# Designing a minibinder for a bacterial nucleotidyl transferase domain protein

The target is a bacterial polymerase nucleotidyl transferase domain-containing protein.

Target sequence: MHPEILRHRDAIAALCRRFGVTRLEVFGSAARGDDFDPARSDVDLLVEFEPGSQRDFAALVEFEEALETVFGRKVDVLERHVLMASHNYIRRRSILADARPFYTETRHAA

Starting binder sequence: NPLFDYIDNFFQEVAENAGYMSKEEIEREYKEFFAEVRKRAKDKEEKEKVKRFARFFIKYFLAR

Predicted starting complex, target first:
Amino acid sequence: MHPEILRHRDAIAALCRRFGVTRLEVFGSAARGDDFDPARSDVDLLVEFEPGSQRDFAALVEFEEALETVFGRKVDVLERHVLMASHNYIRRRSILADARPFYTETRHAA
Amino acid sequence: NPLFDYIDNFFQEVAENAGYMSKEEIEREYKEFFAEVRKRAKDKEEKEKVKRFARFFIKYFLAR
Repeated sequence: MHPEILRHRDAIAALCRRFGVTRLEVFGSAARGDDFDPARSDVDLLVEFEPGSQRDFAALVEFEEALETVFGRKVDVLERHVLMASHNYIRRRSILADARPFYTETRHAA
Repeated sequence: NPLFDYIDNFFQEVAENAGYMSKEEIEREYKEFFAEVRKRAKDKEEKEKVKRFARFFIKYFLAR
């Protein structure tokens, strides 16, 4: 994973907690790191939300905007359930093969 | 913002009925709706957010 992505780990974790994200993975060039252009490349993210915590598209738009502010570049958020419903199995397989864990909700008793 | 609430309601309506609609029907509804919404956006911020809503619509309902 490209170092320019890794440096934002804590800020991204805070956003994920705020928006009810349980899992966030990086895919595409940012995950591979070898064909990522720090000046121009978008960040492709695969996300899962808490059941029932986030269902409206206004919240998705706000989350993507917040991620773009943190990363300082365009971000493309894709929900896992949308990917799994896709008929394009070649693209689905490629995304899942590239995907690298970046944030996972840790269950803790307070 | 009433415009973004209006768009979100459209998404909810399509999501509830997508299983009973063809891709062509969904695409026609998309084109008609967002043509109107783009004309209603008042400033650069609203126009950019409308574009982002449209991109999510495509991903959820048209890029299957």

All structures and binding effects here are computed, not measured, and may be mistaken.

## The binder's first and third helices and its tail

What happens when the starting binder takes Lys59Leu and Arg64Lys together? Lys59, in helix 3, forms a salt bridge with target Asp76 and a hydrogen bond to the backbone of target Val77. Arg64, in the tail, grazes target Ser86, His87 and Asn88.

The pair is predicted to weaken binding greatly, so the starting design remains the incumbent, the best so far. No reliable binding arrangement emerges. Leucine cannot make lysine's polar contacts, a plausible cause, although the trial does not separate the replacements.

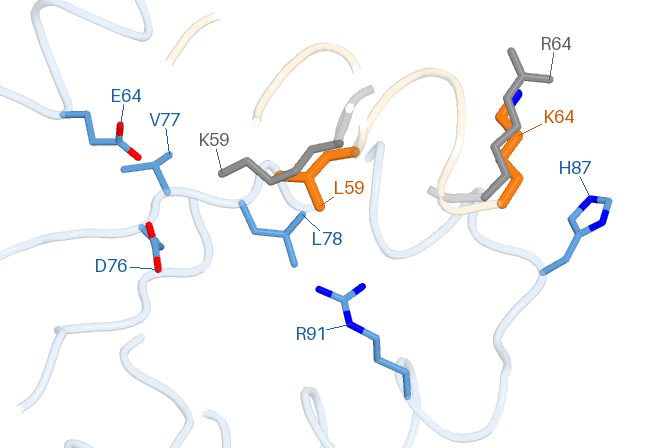
Lys59Leu and Arg64Lys, with old side chains in gray, new ones in orange and target residues, including Asp76, Val77 and His87, in blue. Throughout, dashed lines are the polar contacts of just the one model drawn; the discussion ignores those that don't recur across predictions.

How does the binder fare with Asp8Asn and Phe53Ser? Asp8, in helix 1, lies near the like-charged target Asp56 and hydrogen-bonds to the backbone of target Phe57. Phe53, in helix 3, rests against target Phe57, Ala58 and Val61.

It ranks far worse and cannot be placed on the target with confidence. Small, polar serine probably leaves that hydrophobic patch poorly covered, though either replacement could contribute.

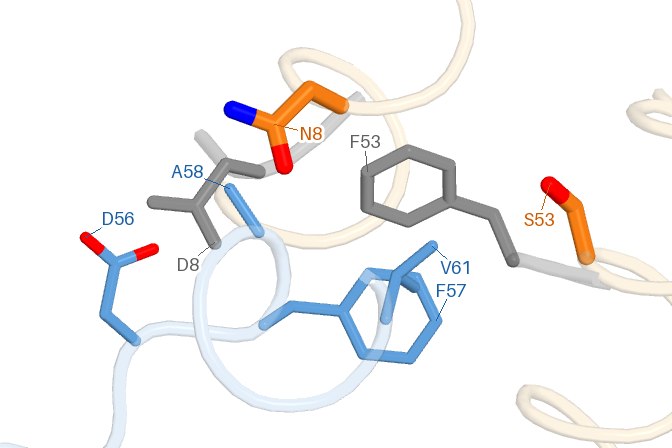
Asp8Asn and Phe53Ser beside target Asp56, Phe57, Ala58 and Val61.

What does Lys49Tyr do? This helix 3 lysine lies against target Val61 and forms a salt bridge with target Glu65.

The replacement is predicted to strengthen binding and gives a new incumbent. Tyr49 loses the salt bridge but contacts target Phe57 as well as Val61. Covering these hydrophobic residues with a ring appears to be worth more than the charge pair.

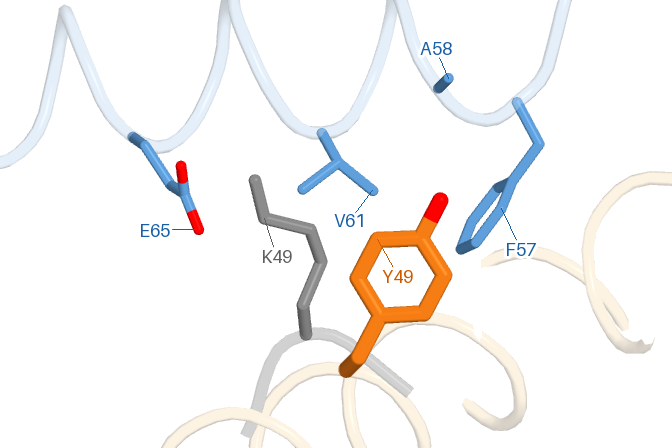
Lys49Tyr with target Phe57, Ala58, Val61 and Glu65.

## The target's acidic residues and the neighboring hydrophobic patch

What follows from Arg52Trp, one turn along the helix? Binder Arg52 leans on target Val61 and forms salt bridges with target Glu64, Glu65 and Glu68, while lying near the target's positive Lys74.

Predicted binding diminishes sharply, and the variant has no dependable placement. A bulky, neutral ring cannot balance the glutamates' charge, which likely explains the loss.

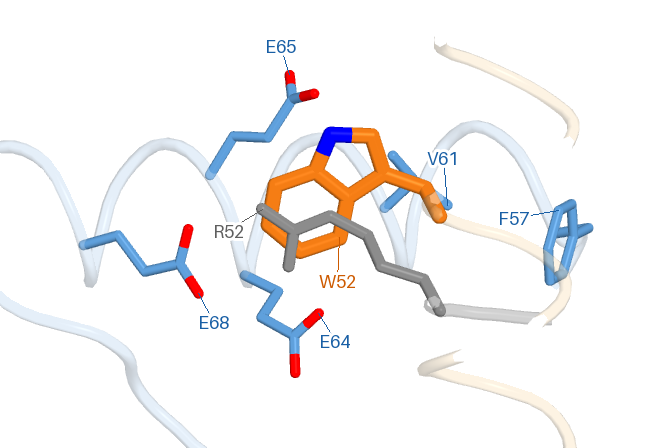
Arg52Trp with target Val61, Glu64, Glu65 and Glu68.

Where does a binder with Asp8Leu and Arg55Lys rank? In the incumbent, Asp8 only brushes target Phe57 and Ala58, while Arg55, in helix 3, forms salt bridges with target Glu64 and Asp76.

It ranks much worse, with no convincing model of the complex. Lysine keeps the charge but may not span those carboxylates as arginine's longer, forked side chain does. Leucine at position 8 could also be responsible.

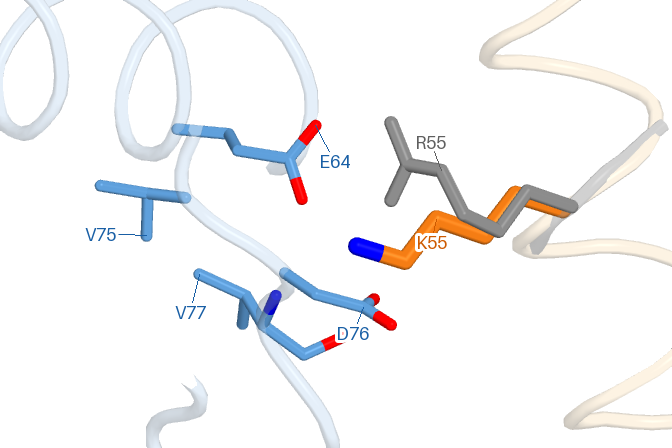
Arg55Lys, laid onto the earlier design's pose, near target Glu64, Val75, Asp76 and Val77.

How does Arg52His affect the binder's hold on target Val61, Glu64, Glu65 and Glu68?

It is predicted to weaken binding severely, leaving the binder's position uncertain. Histidine is shorter than arginine and mostly uncharged at neutral pH. Taken with the tryptophan result, this points toward lost charge more than excess bulk.

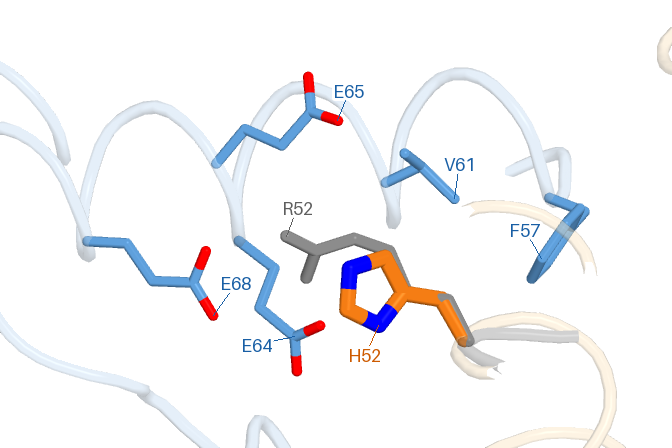
Arg52His, superimposed on the earlier design's pose, near target Val61, Glu64, Glu65 and Glu68.

What comes of adding a hydroxyl through Phe53Tyr? In the incumbent, Phe53 sits against target Phe57.

The variant ranks far worse and finds no reliable fit. The hydroxyl may crowd its neighbors or be buried without a hydrogen-bond partner, either at the interface or within the binder.

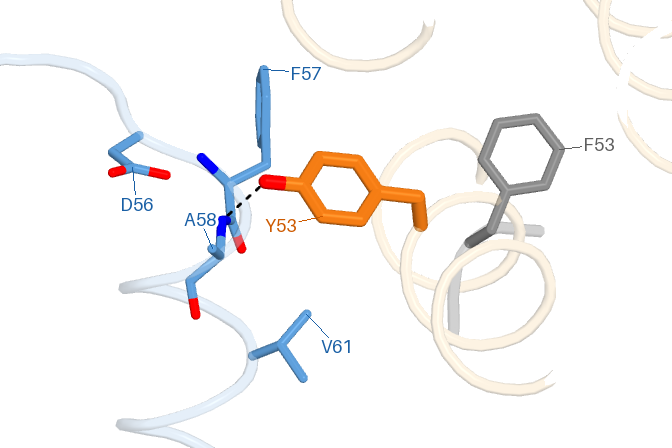
Phe53Tyr beside target Asp56, Phe57, Ala58 and Val61.

What is the effect of shortening a helix 3 side chain with Glu48Asp? Binder Glu48 forms a salt bridge with target Lys74.

This is predicted to boost binding, and Asp48 joins Tyr49 in the incumbent. The aspartate makes no lasting contact with the target in this model, so the contacts do not explain the gain.

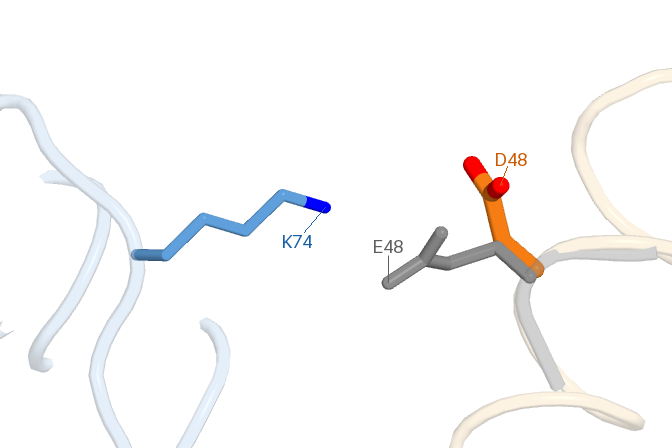
Glu48Asp near target Lys74.

## Around target Phe57, Val61 and Asp76

How do Asp8Asn and Phe11Trp perform together in helix 1? Binder Asp8 skims target Phe57 and Ala58, and binder Phe11 presses against target Phe57.

The pair ranks better, and both are carried forward. Asn8 stays marginal, while Trp11 reaches target Leu60 as well as Phe57. The larger ring plausibly covers more hydrophobic surface, though its contribution is not isolated. Since Asp8Asn is tolerated here, Phe53Ser looks the likelier cause of their earlier joint loss.

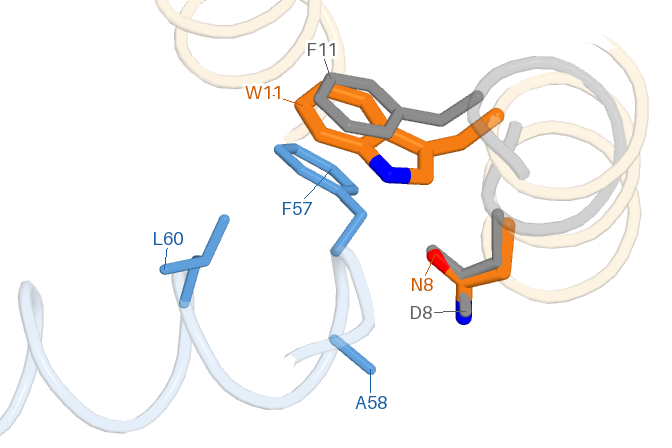
Phe11Trp and Asp8Asn with target Phe57, Ala58 and Leu60.

What results from Phe53Gln with Lys59Glu? Binder Phe53 contacts target Phe57, and binder Lys59 engages target Asp76 and the backbone of target Val77.

Binding is predicted to diminish greatly, and no trustworthy complex is modelled. Glutamine puts a polar group at a hydrophobic site, and glutamate would face a like charge. Either could account for the result.

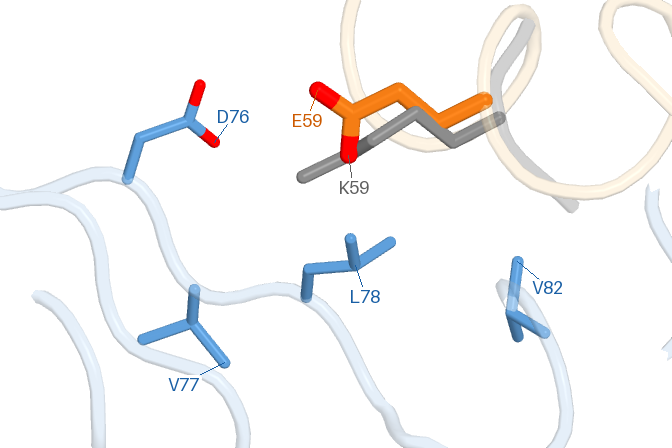
Lys59Glu, laid onto the earlier design's pose, near target Asp76, Val77, Leu78 and Val82.

How does Arg52Ile compare with the incumbent, whose arginine touches target Val61 and pairs with target Glu64, Glu65 and Glu68?

It ranks far worse. Ile52 keeps the contact with target Val61, but the salt bridges are gone. Hydrophobic contact alone seems insufficient here, and tryptophan, histidine and isoleucine all lack arginine's long reach to a positive charge.

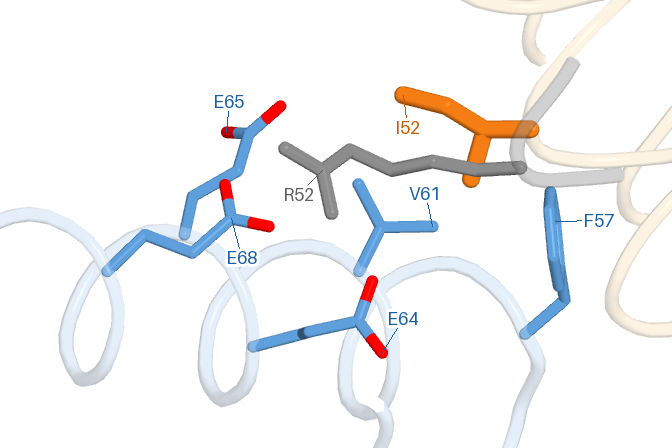
Arg52Ile with target Val61, Glu64, Glu65 and Glu68.

What happens with Trp11Tyr and Phe53Val? Both binder rings lie against target Phe57, and Trp11 also meets target Leu60.

A large weakening of binding is predicted, with no settled position for the binder. Both side chains shrink, which may loosen the enclosure around target Phe57, but their shares cannot be told apart.

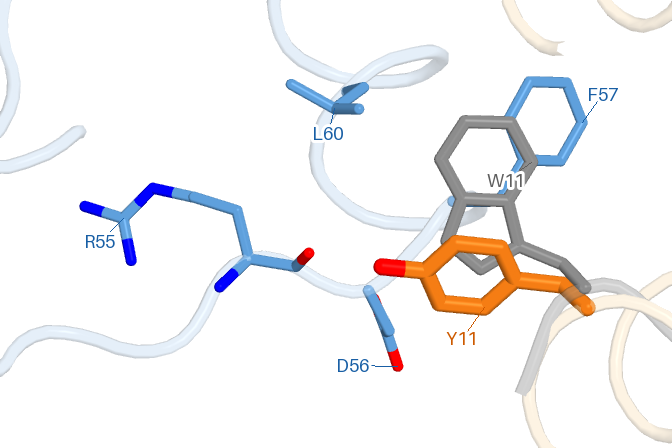
Trp11Tyr, superimposed on the earlier design's pose, near target Phe57 and Leu60.

What if aliphatic side chains stand in for rings, through Trp11Leu and Tyr49Val? Binder Trp11 covers target Phe57 and Leu60, and binder Tyr49 covers target Phe57 and Val61.

The design ranks much worse, and its contacts cannot be assigned reliably. Both new residues are hydrophobic, so size or aromatic shape probably matters at one or both positions.

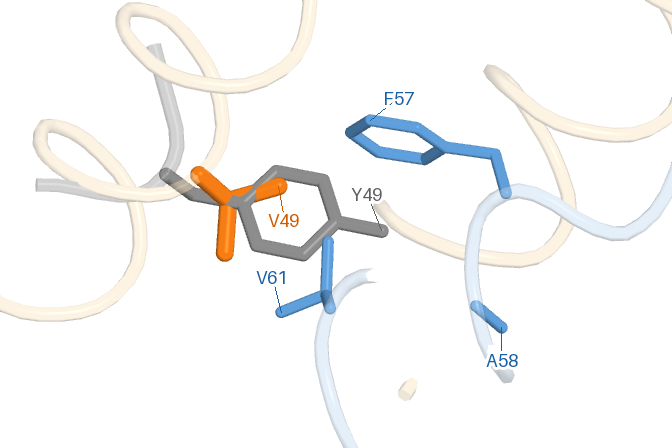
Tyr49Val beside target Phe57, Ala58 and Val61.

What does Trp11Tyr do alone, changing only the binder ring that spans target Phe57 and Leu60 from helix 1?

It is predicted to diminish binding steeply and yields no dependable complex. This replacement is therefore damaging even without Phe53Val. Being aromatic is apparently not enough: tyrosine may cover less surface than tryptophan or place its hydroxyl unfavorably.

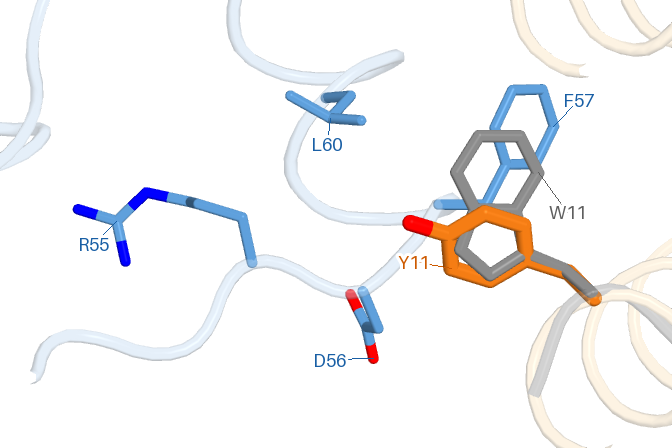
Trp11Tyr, laid onto the earlier design's pose, with target Arg55, Asp56, Phe57 and Leu60.

## The rim of the interface and target Phe57

How does the binder respond to Lys44Pro and Arg64Asn? Lys44, in helix 3, has no persistent target contact, while the backbone of Arg64 now hydrogen-bonds to that of target Asn88.

Together they are predicted to strengthen binding, and both enter the incumbent. Pro44 makes no steady contact either, and Asn64 loses the hydrogen bond and only grazes target Ala85, Ser86 and His87. Binder Asp48 comes near the like-charged target Glu65. These contacts do not explain the gain. Proline might steady the start of the helix, but neither replacement is tested alone.

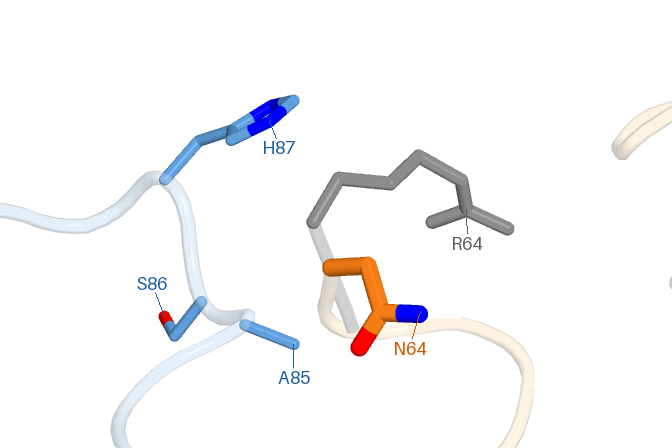
Arg64Asn beside target Ala85, Ser86 and His87.

Where do Gln12Met and Phe53Met leave the design? Binder Gln12, in helix 1, has no stable contact with the target, and binder Phe53 rests on target Phe57.

The variant ranks far worse, so the incumbent stands. Met12 brushes target Asp56 and Met53 still meets target Phe57, so no lost partner accounts for the drop. Flexible methionine may fit less snugly than a flat ring, in line with the other losses at position 53, though Met12 may contribute.

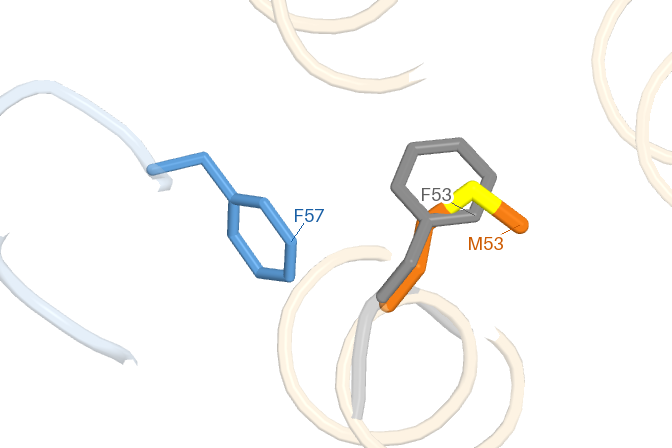
Phe53Met against target Phe57.

## What the target wants from a binder

The overall best design carries Asp8Asn, Phe11Trp, Lys44Pro, Glu48Asp, Lys49Tyr and Arg64Asn. It ranks far better than the start, and its interface is predicted with confidence.

Final binder sequence: NPLFDYINNFWQEVAENAGYMSKEEIEREYKEFFAEVRKRAKDPEEKDYVKRFARFFIKYFLAN

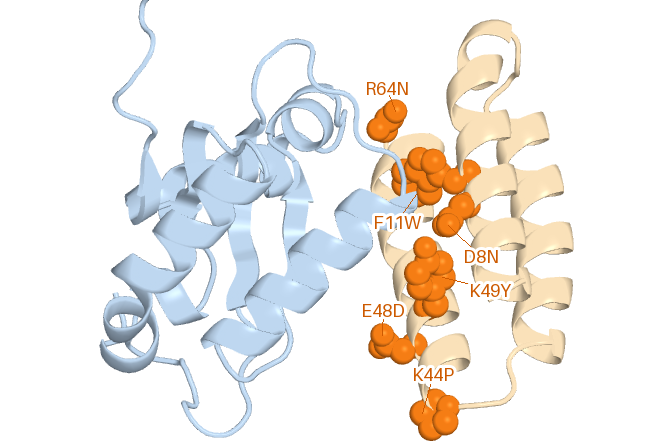
The whole final complex, with the target in pale blue, the binder in pale orange and side chains that differ from the start as orange spheres.

The predictions favor broad aromatic cover over target Phe57, Leu60 and Val61. On the binder, that means tryptophan at 11, tyrosine at 49 and phenylalanine at 53. Binder Ile7, Phe56 and Tyr60 add to the cover, and Tyr60 also touches target Val82 and hydrogen-bonds to target Glu79, although no trial varies these positions.

Alongside that patch, the predictions favor long, positive side chains. In the final model, binder Arg52 pairs with target Glu64 and Glu68, binder Arg55 with target Glu64 and Asp76, and binder Lys59 with target Asp76 and the Val77 backbone. The evidence is firmest for Arg52, since positions 55 and 59 change only in combinations. The rim is less clear: binder Asp48 pairs with target Lys74 in the final model but also lies near target Glu65, and the contacts offer no rule for binder positions 44 and 64.

The predictions disfavor removing the binder's charge at 52, trading Trp11 for tyrosine, and putting polar or nonaromatic side chains at 53. Less certainly, they also argue against shrinking Tyr49, shortening Arg55, and neutralizing or reversing the charge of Lys59.